Nanobody designs against a PRC-barrel domain-containing protein

The target was a PRC-barrel domain-containing protein from Sphingomonadaceae.

Target sequence: MTDIVSEYRHDLIASDRVEGTVVYNRQGDKLGKISHFMVDKRSGQVRYALLSFGGFLGMGHVHYPLPWSMLAYDTDKGGYVIELAREVLEQAPHYLDEDRPAFDDAYGRNVYQYYGLIYPW

Starting nanobody, numbered sequentially along the chain: EVQLVESGGGLVQPGGSLTLSCAASGFTFSINIMAWYRQAPGKKRELVAGVLPNGSTKYMDSVKGRFTISRDNAKNSVYLQMNSLRAEDTAVYYCAAGRPFYPGKDYWGQGTLVTVSS

Predicted structure:
Amino acid sequence: MTDIVSEYRHDLIASDRVEGTVVYNRQGDKLGKISHFMVDKRSGQVRYALLSFGGFLGMGHVHYPLPWSMLAYDTDKGGYVIELAREVLEQAPHYLDEDRPAFDDAYGRNVYQYYGLIYPW
Amino acid sequence: EVQLVESGGGLVQPGGSLTLSCAASGFTFSINIMAWYRQAPGKKRELVAGVLPNGSTKYMDSVKGRFTISRDNAKNSVYLQMNSLRAEDTAVYYCAAGRPFYPGKDYWGQGTLVTVSS
């Protein structure tokens, strides 16, 4: 039985294939997993991928919103690579599940500015 | 060497208050998630309260409104203010530290005993 996912164009990925995908640093260390995307309803563009961790000792989740353009897919690893020092990520905007931000434009500008990117919305 | 040293435990009457302190050294305190756990005799260790680097907090339901976790990055310290103490709060309390991007590298203190008894 042929895997239906293998029939997509190589420049496309089904959203459920991205969710749960591991994110690595340049050195090959596992940083976390993508939990989901925040997609602009009008344009269909992904504003953020949420890099998520299980909470401290398994208690809850901490989320780090990443501008989507920072992720580069690596076919050999079967996951995404982000080219930043861990210290940059450790100081980045983050939140607990229960403290989810509104994801308004002020928040988005803060996240994108932290990573040195222009917030295009 | 990483060290987490708890202090402030003791004997207190029901309805009383106690402040626990945890002094940290040997790591970059400001980027760690800090937490208090407790373990009563015969029970599993359980999260009491945690605080993220950005100041966001989480509490177990039974302590909400009674306990307050706080951190002072300048002093590399985390605190647990415990008010309206009950007999069921009797436990050894542990300070713990974790890094979001280094799973499995958690640090633990040796614990401080809190006894709530008449």

None of these binders was made or assayed, so all structures and binding effects are predictions.

The first design replaced L with I at position 52 in CDR2 and D with E at position 106 in CDR3, and computed binding went up. I52 kept leucine's contacts with target V62, H94 and L96 and added Y95, suggesting that its branching fitted this patch better. E106 lay against target F56, as aspartate had. The replacements entered the baseline together.

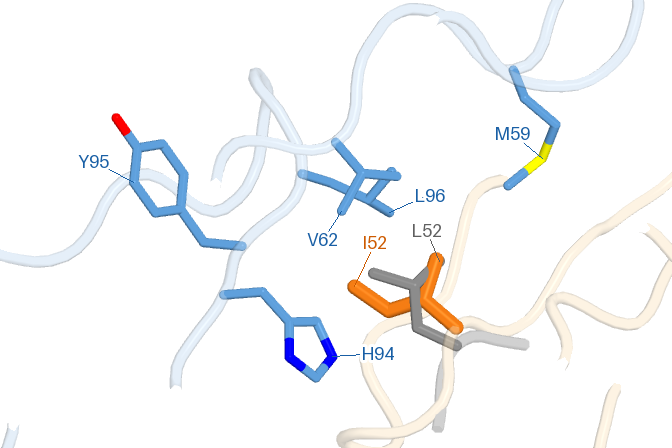
L to I at position 52, with the old side chain gray, the new one orange, and target M59, V62, H94, Y95 and L96 blue. The close-ups each come from a single predicted structure, whose polar contacts are dashed; the discussion ignores those that don't recur across predictions.

Changing P to D at position 53 in CDR2 was predicted to diminish binding. Proline had only grazed target H94, whereas aspartate hydrogen-bonded to it. However, binder I52 lost its packing on target H94 and Y95, which may have cost more than the new bond returned. Proline stayed.

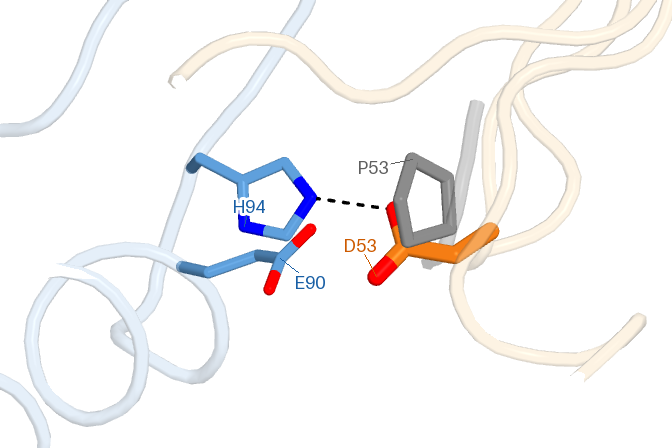
P to D at position 53, beside target E90 and H94.

With I to V at position 31 in CDR1, computed binding rose. Both side chains rested on target E90, but nearby binder I33 now also reached target F53 and V62. The smaller residue may have let the loop settle closer. V31 was carried forward.

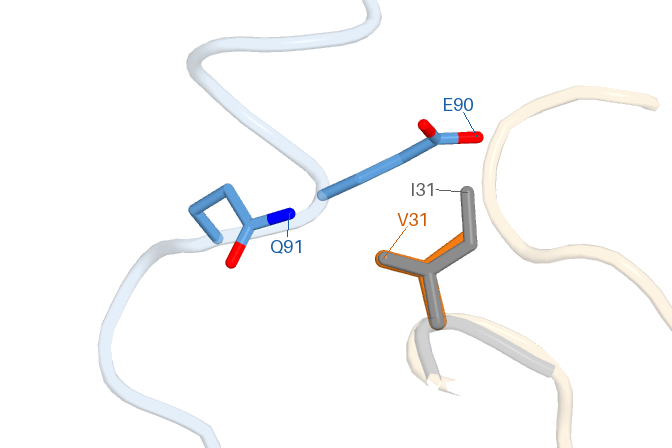
I to V at position 31, with target E90 and Q91.

M to I at position 34 in CDR1 left computed binding about level. Neither residue made consistent contact with the target, which probably explained the indifference. The baseline kept methionine.

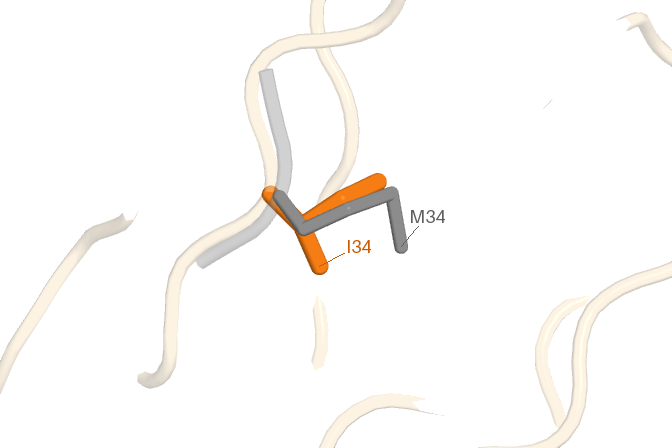
M to I at position 34, with no target residue near enough to draw.

With V to R at position 31, computed binding went down. Arginine retained the packing on target E90 and added a salt bridge to it, but binder I33 lost target F53 and V62, and binder I52 lost target Y95. The long side chain appeared to pair its charge at the expense of packing elsewhere, and it was dropped.

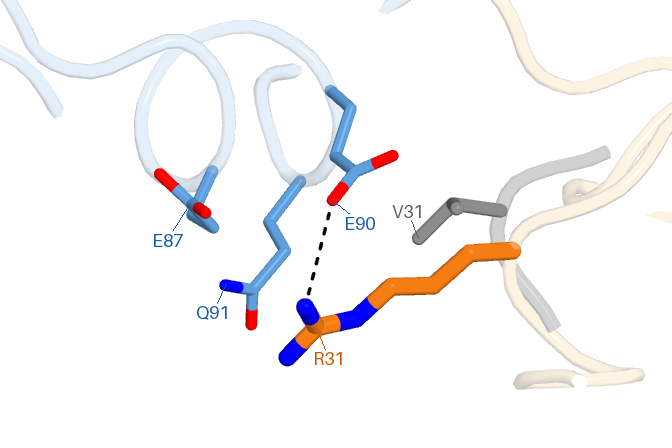
V to R at position 31, near target E87, E90 and Q91.

Three CDR3 replacements, G to A at position 98, Y to R at position 102 and K to D at position 105, were together predicted to boost binding. Alanine packed against target F56, which glycine had hardly reached. Binder W108 also gained contact with that residue, and binder Y37 hydrogen-bonded to its backbone. R102 lay against target R86 as tyrosine had, despite the like charges, while position 105 remained without a lasting contact. The salt bridge from binder R99 to target E90 disappeared. A closer fit around F56 was a plausible cause of the gain, although no replacement was tried alone. All three joined the baseline.

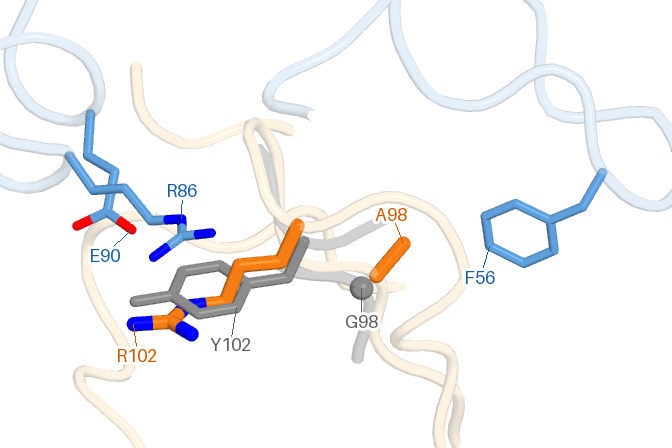
Y to R at position 102 and G to A at position 98, with target F56, R86 and E90.

P to I at position 53 sent computed binding sharply down. Isoleucine touched target H94 as proline had, but binder Y37 lost its bond to the target F56 backbone, binder F101 lost target F53, and binder P103 lost target K30. Proline's rigid ring may have held a loop shape on which the wider fit depended. The baseline was unchanged.

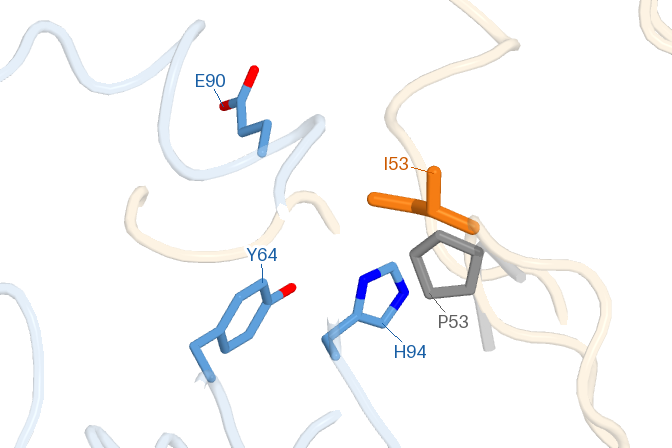
P to I at position 53, alongside target Y64, E90 and H94.

The next design combined I to N at position 52, P to T at position 53 and P to M at position 103, and was predicted to diminish binding greatly. Binder I52 and P53 had covered the target patch around H94, while P103 in CDR3 had met target K30 and L31. The variant could not be placed reliably on the target, so no new contacts could explain the loss. It was set aside.

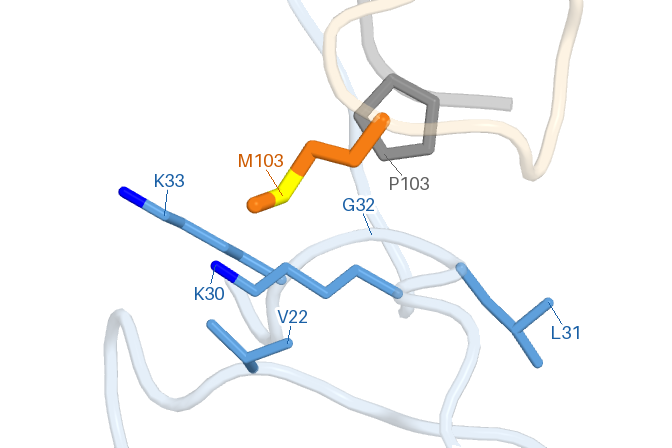
P to M at position 103, with target residues including K30, L31 and G32.

With P to I at position 53, T to V at position 57 and F to M at position 101, computed binding fell. I53 touched target E90 as well as H94, and position 57 in CDR2 stayed peripheral. M101 in CDR3 kept most of phenylalanine's contacts, including target L51, Y64 and L89, but traded target F53 for L31. Binder S56 lost a hydrogen bond to target D99, and binder K58 a salt bridge to target E98, suggesting a disturbed CDR2. None of the replacements was kept.

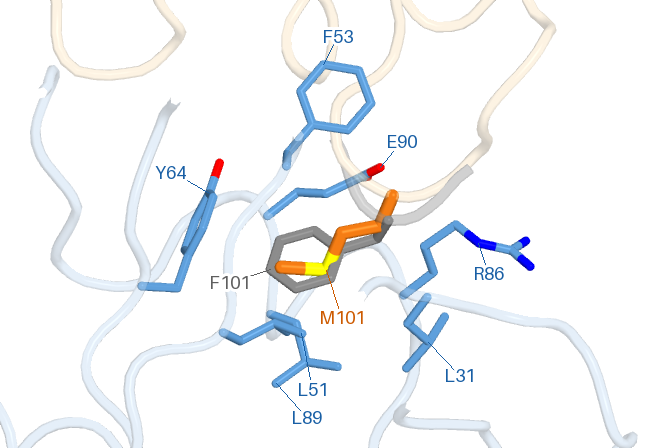
F to M at position 101, among target L31, L51, F53, Y64 and L89.

Pairing F to A at position 101 with E to M at position 106 brought a large drop in computed binding. Alanine preserved the backbone hydrogen bond to target R86 but no longer reached target L51, Y64 or L89, probably leaving that hydrophobic pocket underfilled. M106 lacked glutamate's contact with target F56, which binder W108 also lost. Either replacement could have contributed, and both were discarded.

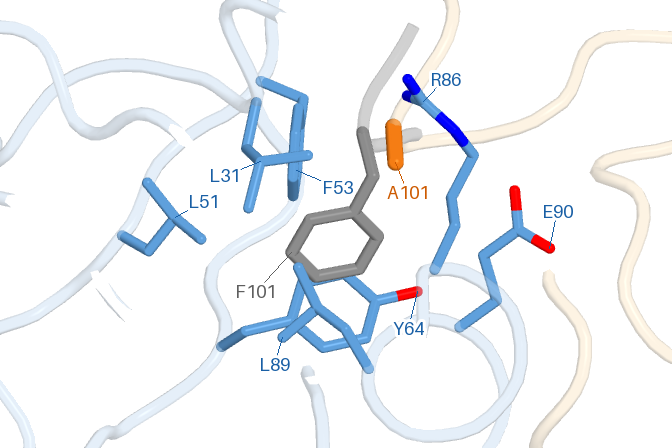
F to A at position 101, with target L51, F53, Y64, R86 and L89.

P to H at position 53, T to Y at position 57 and R to W at position 102 were predicted to diminish binding substantially. H53 still met target H94, and Y57, like threonine, only brushed target L96. W102 lay against target K30 instead of R86, while binder P103 lost K30 and binder F101 lost target F53. The larger rings may have shifted both loops. The baseline stood.

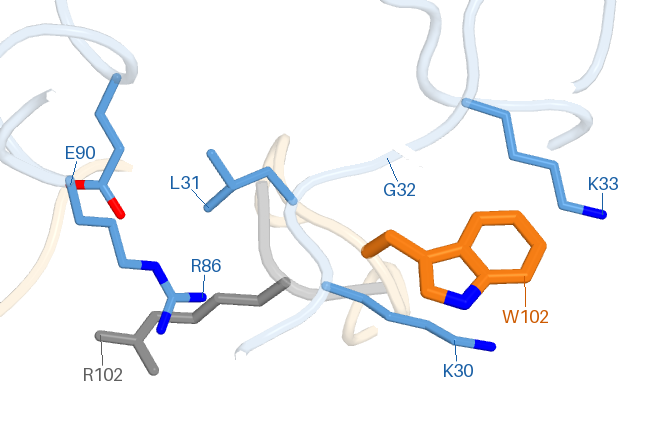
R to W at position 102, near target K30, L31, R86 and E90.

Reverting I to L at position 52 drove computed binding far down. Leucine kept target V62, H94 and L96 but lost Y95, and the hydrogen bonds from binder Y37 and S56 to target F56 and D99 also went. This design isolated one of the first two replacements and suggested that shape mattered here even between hydrophobic residues of equal size. Isoleucine remained.

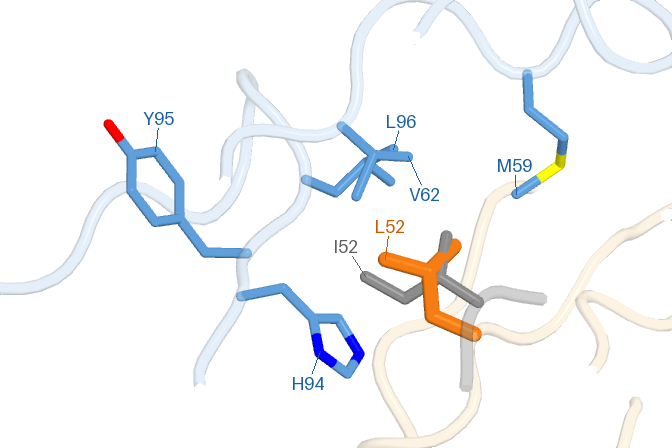
I to L at position 52, beside target V62, H94, Y95 and L96.

After P to N at position 103, predicted binding hardly moved. Proline had packed against target K30 and L31. Asparagine kept the K30 contact and formed backbone hydrogen bonds with both, and binder F101 gained one with target L31. These bonds may have offset the loss of proline's packing and rigidity. The baseline retained P103.

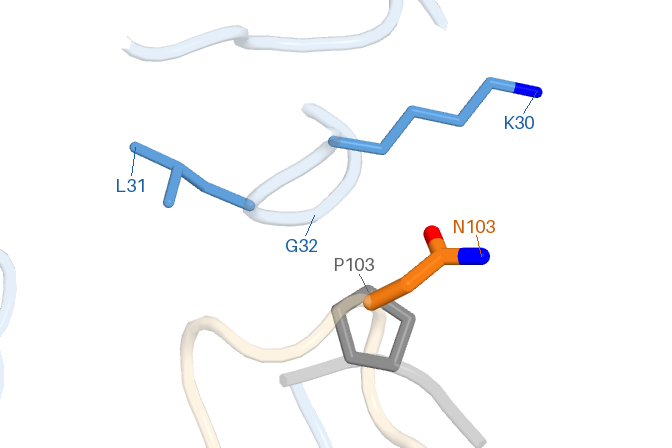
P to N at position 103, with target K30, L31 and G32.

I to V at position 52, K to N at position 58 and R to K at position 102 together took computed binding steeply down. The shorter valine only skimmed the patch that isoleucine had covered. N58 in CDR2 still touched target E98 but lacked lysine's salt bridge to it and hydrogen bond to the target G58 backbone. K102 scarcely reached target R86. Several weakened contacts probably added up, and the design was not adopted.

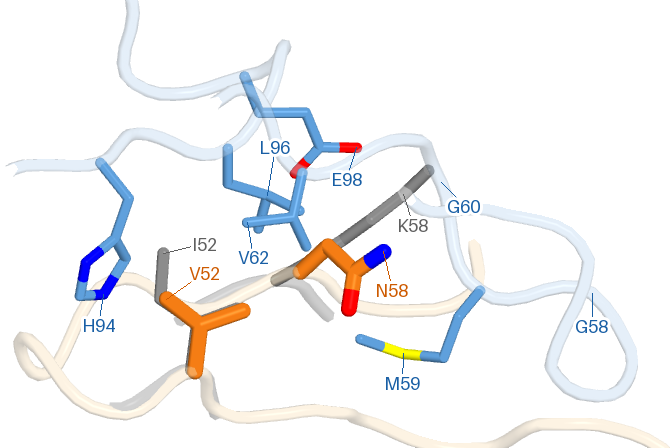
K to N at position 58 and I to V at position 52, with target G58, V62, H94, L96 and E98.

In a design with P to Q at position 53, F to W at position 101 and P to Q at position 103, computed binding went down by a wide margin. Q53 only grazed target H94, where proline had packed, and Q103 kept no lasting contact with target K30 or L31. W101 still met target Y64, L89 and E90 and now lay against L31, but it lost target L51 and F53 and the backbone hydrogen bond to target R86. The larger ring may have fitted the pocket poorly, though its effect could not be separated from the removal of two prolines. The baseline took none of the three.

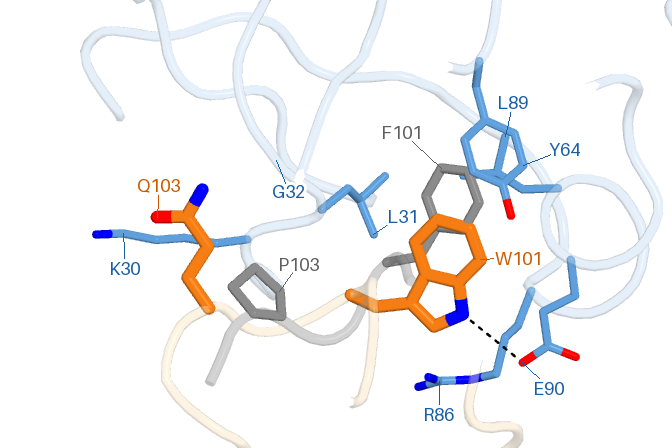
F to W at position 101 and P to Q at position 103, with target K30, L31, Y64, R86, L89 and E90.

G to D at position 50 together with I to P at position 52 was predicted to diminish binding severely. In the baseline, G50 in CDR2 lay at the edge of target M59, and I52 covered the patch around target H94. No dependable binding arrangement emerged, so crowding by aspartate or backbone strain from proline could only be guessed at. Neither was carried forward.

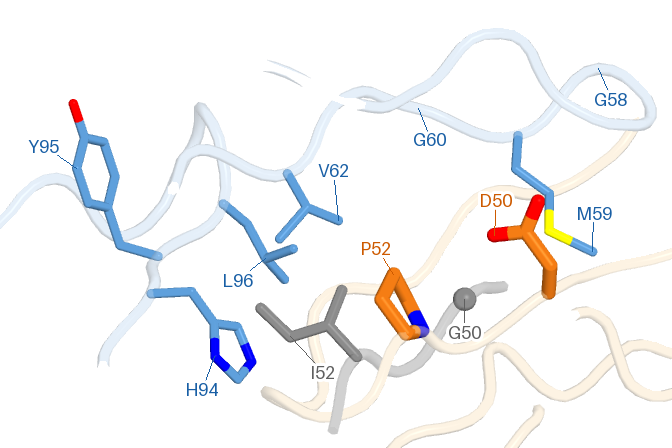
I to P at position 52 and G to D at position 50, near target M59, V62, H94 and L96.

The best design overall was the baseline established by the three CDR3 replacements, with computed binding far above that of the start. It carried I to V at position 31, L to I at position 52, G to A at position 98, Y to R at position 102, K to D at position 105 and D to E at position 106.

Final sequence: EVQLVESGGGLVQPGGSLTLSCAASGFTFSVNIMAWYRQAPGKKRELVAGVIPNGSTKYMDSVKGRFTISRDNAKNSVYLQMNSLRAEDTAVYYCAAARPFRPGDEYWGQGTLVTVSS

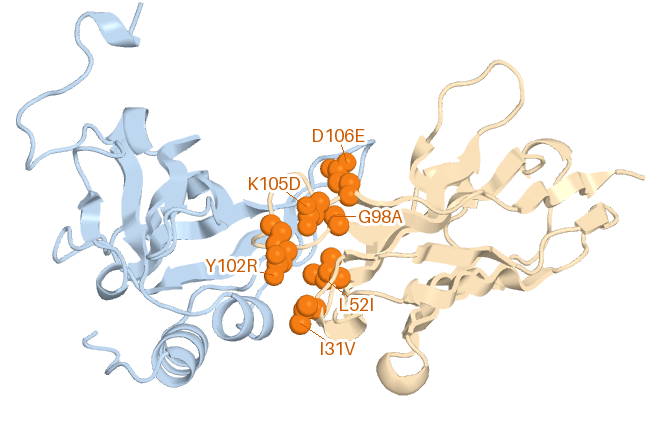
The final complex, with the target pale blue, the binder pale orange and the side chains that differ from the start as orange spheres.

The predictions favored a binder that fitted closely in three areas. In CDR2, they preferred isoleucine at 52 against target V62 and H94 to L96, followed by proline at 53, with polar binder N54, S56 and K58 bonding to target H94, D99 and E98. In CDR3, they favored phenylalanine at 101 among target L51, F53, Y64 and L89, although alternatives there were only tried in combination. Around target F56 and L57, the preferred design used aromatic Y37 and W108, a small A98 and E106. At position 31, valine did better than the larger residues tried.

The predictions argued against replacing P53, changing the shape of I52, or adding a polar contact at the cost of packing. Salt bridges to target E90 were a poor guide: the one from binder R99 was absent in the best design and returned in several with weaker computed binding.